Side-chain replacements in an antibody Fv against an Arthrobacter DUF3263 protein

The target is a DUF3263 domain-containing protein from Arthrobacter, and its residues carry no prefix: MISERDQQRRTCAAFRQTSLSLYELWLRYVGLGGNAGEEEVDAYLYSSLLLPAFERDMLAHAVNEFIAEQPAPPRAPYSGEGRGGS

The starting Fv has heavy (H:) and light (L:) chains, each numbered sequentially: VH: EVQLVESGGGVVQPGGSLRLSCVASGFTSGYQTSNWVRQAPGKGLEWVAFVSSDGNFKYYAESVRGRFTISRDDSKNTVFLQMDSLRPEDTAIYYCAKVEITFPSPGTVNRRMHWGQGTLVTVSS VL: QSALTQPASVSGSPGQSITISCTGTSSDIGGYNFVSWYRQHPGEAPKAIIFDVSKRPSGISNRFSGSKFGNTASLTISGLQAEDEADYYCAARSDTPPLLFGGGTKVTVL

A model of the two together, with the target as the first chain:
């Protein structure tokens, strides 16, 4: 189990690695079923407020859903890629 | 007009299983959470289970955790409640309830709950 | 699961106004703007009459109004009519459970 503070810190770190604005994250969170206002989400992400577990988990889910939508990183090619059977 | 139609209720012995279905129509928003809410005979309403608008975040009342599973089939606009290890205290009318989420203006959220007619589950020996 | 506190019954005469209270905590009524009210006639499913604290669905009479102050939400029914005799439930977002109902209020029209 992780602490409430650990979850907050790691969710914020994950969010900051995305291209989402706070407002875009909040809209995704609310559309999924989250109930905190934008100001409360802001305060939670920047350590001035803790949210209940349901809301923390929903916000984490919104971040993770966005991450899963992003294109996979480019793969490194093998020397034989682009060749038919020879 | 939003319509929710539940089915799958019946009489079952303790320890048995049932699967409830809720077929939805008439929503114009792409954002709806889904809930099961039950009402024991002569009692009030009790929330049972939740699934997020994307179908991937689920939450359960403590009284049913580990025994009930909420799920969706989006191709059929259907939400399910799989009920296993049923107990006499699970006897109730089970309602499908969906919260429709809309954004009428920037920064403003409306949340409106719609209800089905209910389906009766009776657990008795 | 805890319930929001509603009076067990409220009564009034035709034409009068009545108010049903719904009291919770800062973790539900006080903390979120998701408060709704449902009317349930015997043998029927609940029907939404107020959502988001004070808004009426289309088709719901303006005799029904909702408000909240602090940790208490209120439903007011003005111009009381025989058809208003029913059970009334408040519901709110709560930290645990994520959706919490009141215990219900039986409205009697004298």
């Amino acid at each position: 189990m992780i602490s409430e503070r650990d979850q907050q810190r790691r969710t914020c770190a994950a969010f900051r690695q995305t291209s989402l604005s706070l407002y875009e994250l909040w809209l995704r969170y609310v559309g999924l079923g989250g109930n905190a206002g934008e100001e409360e989400v802001d305060a939670y992400l920047y350590s001035s407020l803790l949210l209940p577990a349901f809301e923390r988990d929903m916000l984490a889910h919104a971040v993770n859903e966005f991450i899963a939508e992003q294109p996979a990183p480019p793969r490194a090619p093998y020397s034989g890629e682009g060749r038919g059977g020879s | 007009e939003v319509q929710l139609v539940e089915s799958g209720g019946g009489v079952v012995q303790p320890g048995g299983s049932l699967r409830l279905s809720c077929v939805a129509s008439g929503f114009t928003s792409g954002y709806q959470t889904s809930n099961w809410v039950r009402q024991a005979p002569g009692k009030g309403l009790e929330w049972v289970a939740f699934v997020s608008s994307d179908g991937n975040f689920k939450y359960y009342a403590e009284s049913v955790r580990g025994r009930f599973t909420i799920s969706r089939d989006d191709s059929k606009n259907t939400v399910f409640l799989q009920m296993d290890s049923l107990r006499p205290e699970d006897t109730a009318i089970y309602y499908c309830a969906k919260v429709e989420i809309t954004f009428p203006s920037p920064g403003t959220v409306n949340r409106r709950m719609h209800w089905g007619q209910g389906t009766l589950v009776t657990v008795s020996s | 699961q805890s319930a929001l506190t509603q009076p067990a019954s409220v009564s009034g005469s035709p034409g009068q106004s009545i108010t049903i209270s719904c009291t919770g905590t800062s973790s539900d009524i006080g903390g979120y703007n998701f408060v709704s009210w449902y009317r349930q006639h015997p043998g029927e499913a609940p029907k939404a009459i107020i959502f988001d604290v004070s808004k009426r669905p289309s088709g719901i009479s303006n005799r029904f109004s909702g408000s909240k102050f602090g940790n208490t939400a209120s439903l007011t029914i003005s111009g009381l009519q025989a058809e208003d005799e029913a059970d009334y439930y408040c519901a709110a977002r709560s930290d645990t459970p994520p959706l919490l109902f009141g215990g219900g209020t039986k409205v009697t029209v004298l």

Every complex here is a computed model, and every binding outcome is a prediction rather than a measurement.

Variant 1. We first examine H:S53T for binding, and the prediction is parity with the running best, our starting design. In CDR-H2, serine and threonine both hydrogen-bond to the backbones of G31 and L32 and rest against L32. The extra methyl seems tolerated, but we keep serine for now.

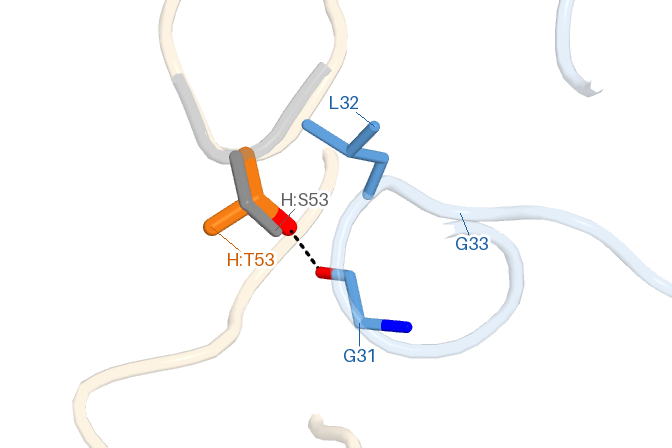
H:S53T beside G31, L32 and G33, with the old side chain gray, the new one orange and target residues blue. The close-ups each come from a single predicted structure, whose polar contacts are dashed; the text goes by what most predictions agree on, which may be fewer bonds.

Variant 2. Next comes H:S53T + H:Y59W, with a predicted gain. In CDR-H2, H:Y59 touches F54, whereas tryptophan spreads over A53, F54 and D57. Since H:S53T alone is neutral, the broader ring probably supplies the improvement. Both replacements enter the running best.

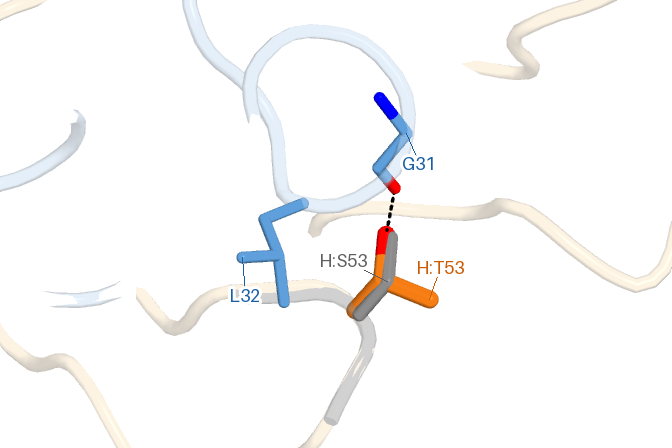
H:S53T with G31 and L32.

Variant 3. Relative to the running best, H:T53W greatly weakens the predicted association. Tryptophan still touches L32, but the hydrogen bonds to the G31 and L32 backbones disappear. This site appears to need a small residue that lets the backbones meet.

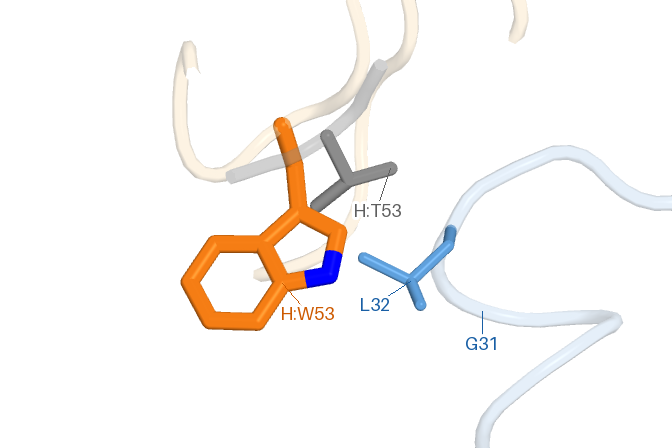
H:T53W with G31 and L32.

Variant 4. The L:P98D variant is expected to lose much of its affinity. The CDR-L3 proline lies against F54, while aspartate finds no lasting partner, and H:W59 loses A53 and D57. A charged group is plausibly a poor substitute for a nonpolar ring here.

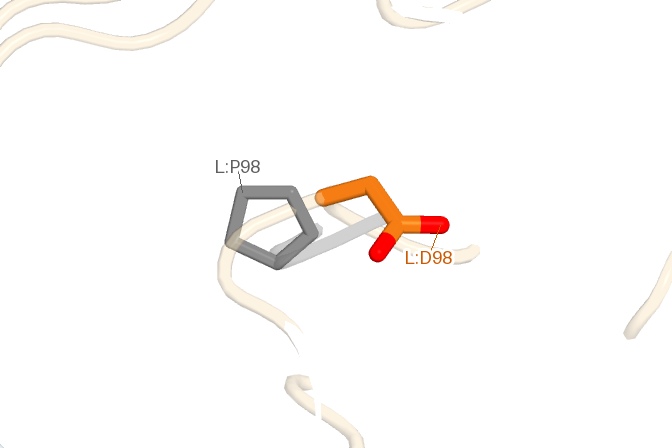
L:P98D, with the old binder laid onto the new pose and no target residue near enough to draw.

Variant 5. We test H:F57L for binding, and the model returns a loss. This CDR-H2 phenylalanine spans F54, D57, M58 and H61 along a target helix. Leucine keeps the rest but misses F54, suggesting that the ring's reach matters as well as its hydrophobicity.

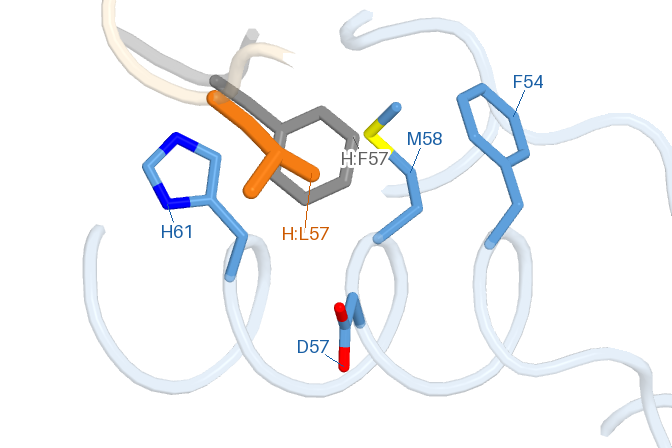
H:F57L with F54, D57, M58 and H61.

Variant 6. For H:V109I, the predicted consequence is no real difference. Either side chain at this CDR-H3 position sits against W26 and V30, so the extra carbon finds no new partner. Nearby, H:G107 loses its backbone hydrogen bond to Y23. Valine stays.

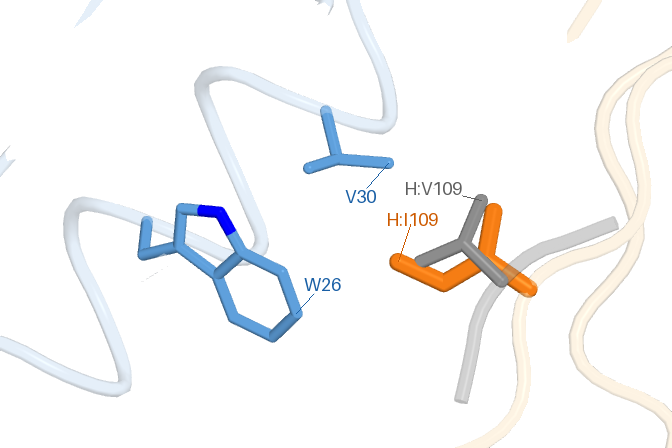
H:V109I with W26 and V30.

Variant 7. Compared with the running best, H:I101T weakens the modeled association. The CDR-H3 isoleucine leans on V30, which threonine only grazes. A shorter, more polar side chain presumably covers this nonpolar spot less well.

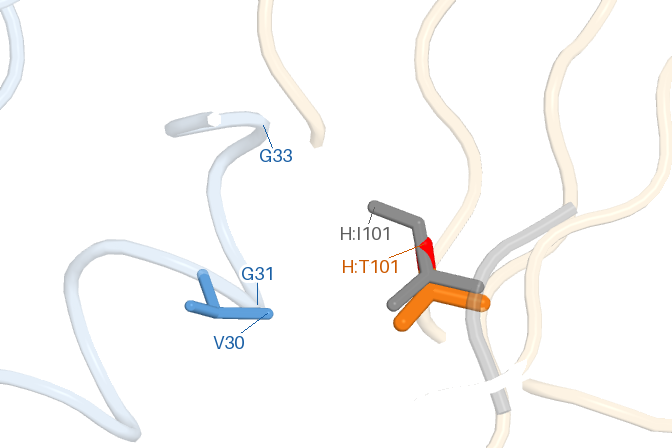
H:I101T with V30, G31 and G33.

Variant 8. The H:D54T variant is predicted to lose affinity heavily. In CDR-H2, the aspartate touches L32 and hydrogen-bonds to H61, despite the like charge of nearby E65. With threonine, the model cannot place the binder reliably, so we have no new contacts to read. The bond to H61 may be worth more than the repulsion costs.

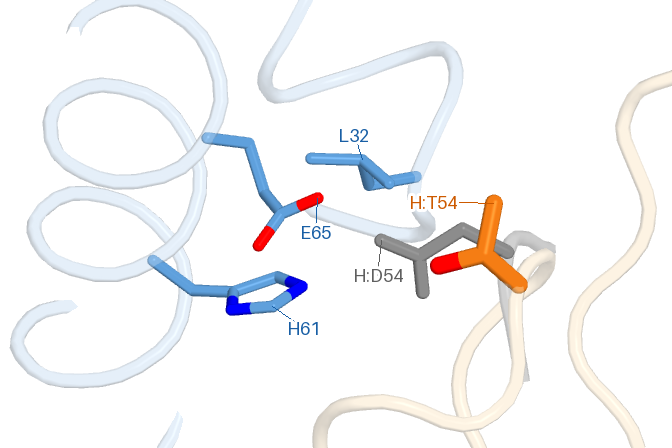
H:D54T laid onto the earlier design's pose, with L32, H61 and E65.

Variant 9. When we examine L:D95L, computed binding is level with the running best. This CDR-L3 aspartate only brushes P52 and A53, and leucine makes no persistent contact. The position looks peripheral, and we keep aspartate.

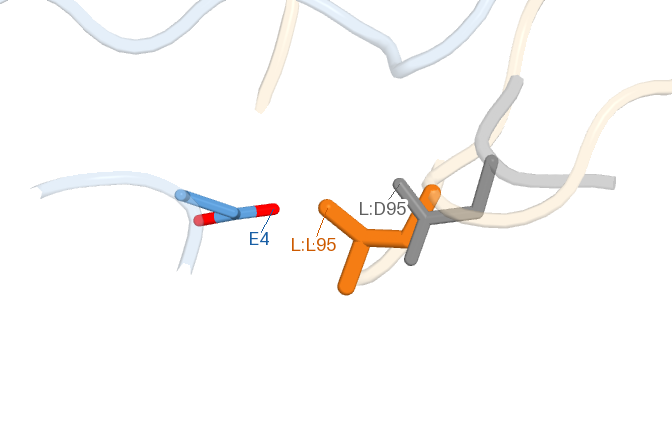
L:D95L, with the old binder laid onto the new pose and E4 drawn.

Variant 10. For H:D54T + L:F34Y, the forecast is a large loss. Again no trustworthy pose emerges, so the fate of the CDR-L1 contact between L:F34 and N35 is unknown. H:D54T does similar damage alone, which leaves us unable to judge the tyrosine.

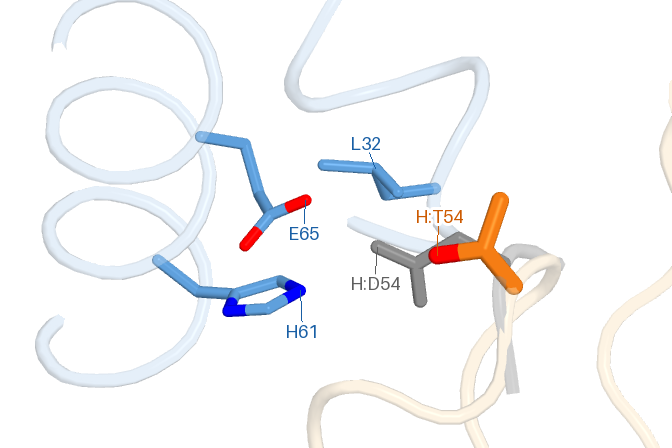
H:D54T on the earlier design's pose, with L32, H61 and E65.

Variant 11. Relative to the running best, L:R93G strengthens the predicted association. The CDR-L3 arginine touches N35 and F54 and forms a salt bridge with E55, while glycine holds no stable contact. The contacts do not explain this gain, though removing a bulky charge might ease crowding. We carry the glycine forward.

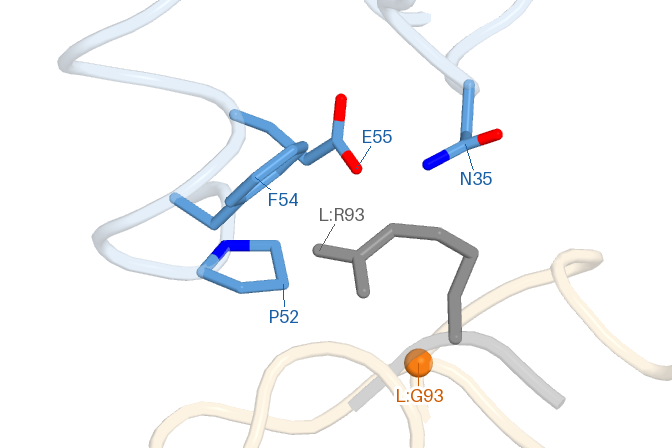
L:R93G with N35, P52, F54 and E55.

Variant 12. The H:T53R + H:D54Q variant is expected to lose a great deal of affinity. The binder shifts: arginine hydrogen-bonds to the G33 backbone and touches F54, and glutamine moves to N35. The original hydrogen bonds to G31, L32 and H61 vanish, and H:F57 and H:W59 lose part of their footing. We cannot divide the blame between the replacements.

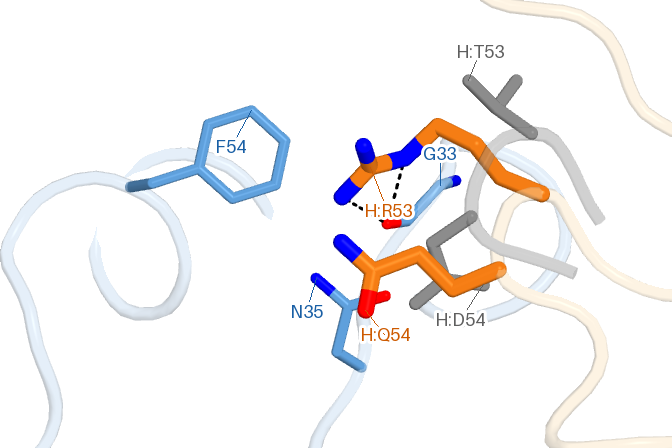
H:T53R + H:D54Q, with the old binder laid onto the new pose and G33, N35 and F54 drawn.

Variant 13. We examine L:P97Q for binding, and the prediction is a gain. Neither proline nor glutamine at this CDR-L3 position touches the target consistently, so contacts offer no explanation. A change in the loop's shape or flexibility is one possibility. Glutamine joins the running best.

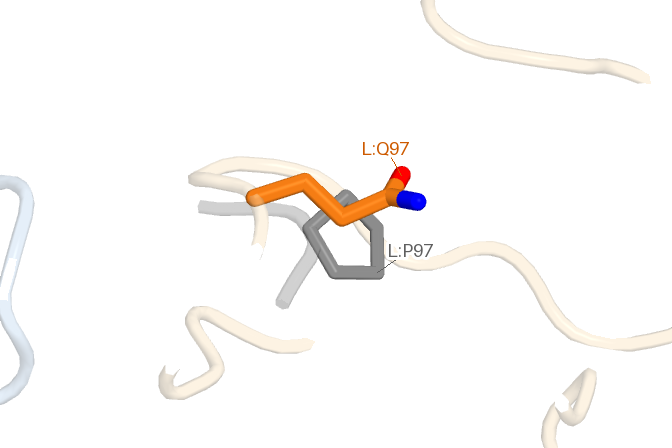
L:P97Q, with no target residue near enough to draw.

Variant 14. With H:F50Y + H:F103D, the modeled consequence is a large loss. In CDR-H2, tyrosine keeps the contacts with F54 and M58 and adds a hydrogen bond to the L32 backbone. In CDR-H3, aspartate gives up the phenylalanine's hold on L27 and V30, and H:G107 loses its bond to Y23. Uncovering that hydrophobic patch is the likelier cause, though neither replacement is tested alone.

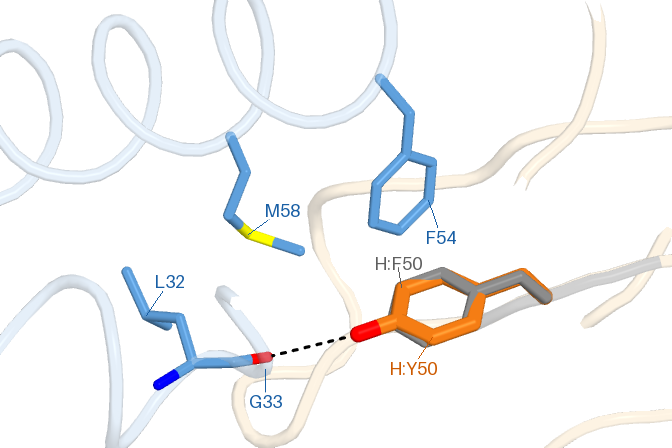
H:F50Y with L32, G33, F54 and M58.

Variant 15. Against the running best, H:F57Y + L:P98D sharply weakens the predicted association. Tyrosine retains the phenylalanine's contacts and adds a hydrogen bond to D57, and this time L:D98 does touch F54. Because L:P98D is costly alone, it is the natural suspect, and merely reaching F54 seems insufficient. The tyrosine's own effect remains open.

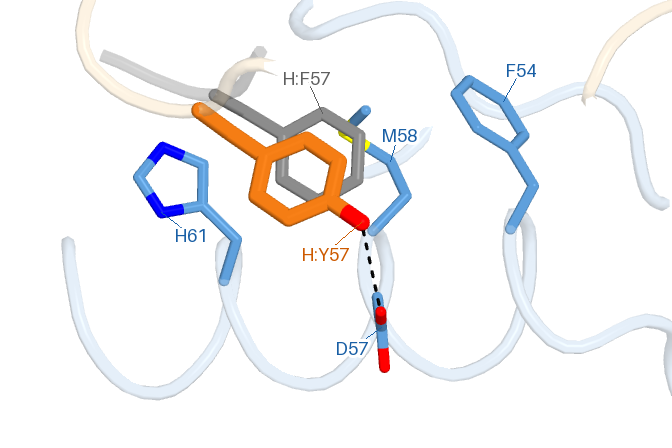
H:F57Y with F54, D57, M58 and H61.

Variant 16. The H:F57I + L:F34I variant is predicted to lose substantial affinity. H:I57 keeps M58 and H61 but drops F54 and D57. L:I34 keeps N35, P52 and E55 but drops A36 and L51. New hydrogen bonds elsewhere, to E40 and A53, do not make up the difference. Reduced coverage would fit the H:F57L result, but either replacement could be responsible.

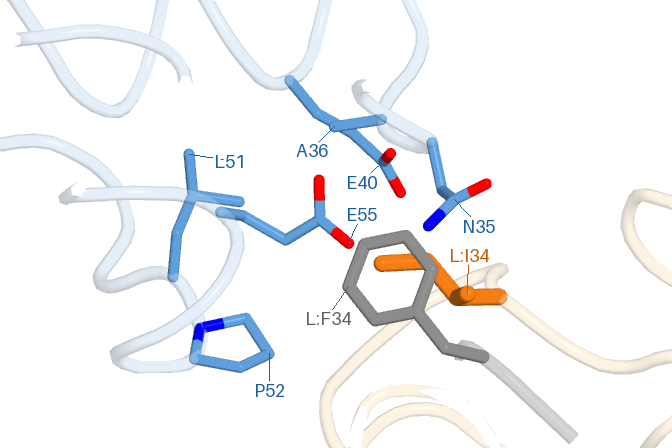
L:F34I with N35, A36, E40, L51, P52 and E55.

The best design overall carries H:S53T + H:Y59W + L:R93G + L:P97Q. It has a confidently modeled interface and is predicted to bind far better than the start.

Its sequence is: VH: EVQLVESGGGVVQPGGSLRLSCVASGFTSGYQTSNWVRQAPGKGLEWVAFVSTDGNFKWYAESVRGRFTISRDDSKNTVFLQMDSLRPEDTAIYYCAKVEITFPSPGTVNRRMHWGQGTLVTVSS VL: QSALTQPASVSGSPGQSITISCTGTSSDIGGYNFVSWYRQHPGEAPKAIIFDVSKRPSGISNRFSGSKFGNTASLTISGLQAEDEADYYCAAGSDTQPLLFGGGTKVTVL

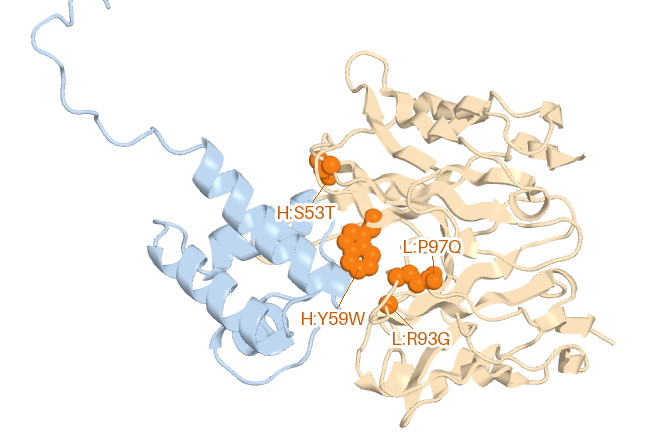
The whole final complex, with the target pale blue, the binder pale orange and side chains that differ from the start as orange spheres.

So what does this target want? The predictions favor broad ring coverage of the helix from A53 to H61, with phenylalanine at H:57, tryptophan at H:59 and proline at L:98, alongside H:F50. They favor a small hydroxyl residue at H:53, against the G31 and L32 backbones, and aspartate at H:54 facing H61. The patch of W26, L27 and V30 suits the nonpolar H:I101, H:F103 and H:V109. L:F34 covers N35, A36, L51, P52 and E55, though its role is never isolated. Glycine at L:93 and glutamine at L:97 are favored for reasons the contacts do not reveal.

The models argue against bulk at H:53, replacing H:D54, trading H:F57 for an aliphatic side chain, and putting polar or charged groups on the hydrophobic patches. They also caution us that an added hydrogen bond or a retained salt bridge does not guarantee better predicted binding.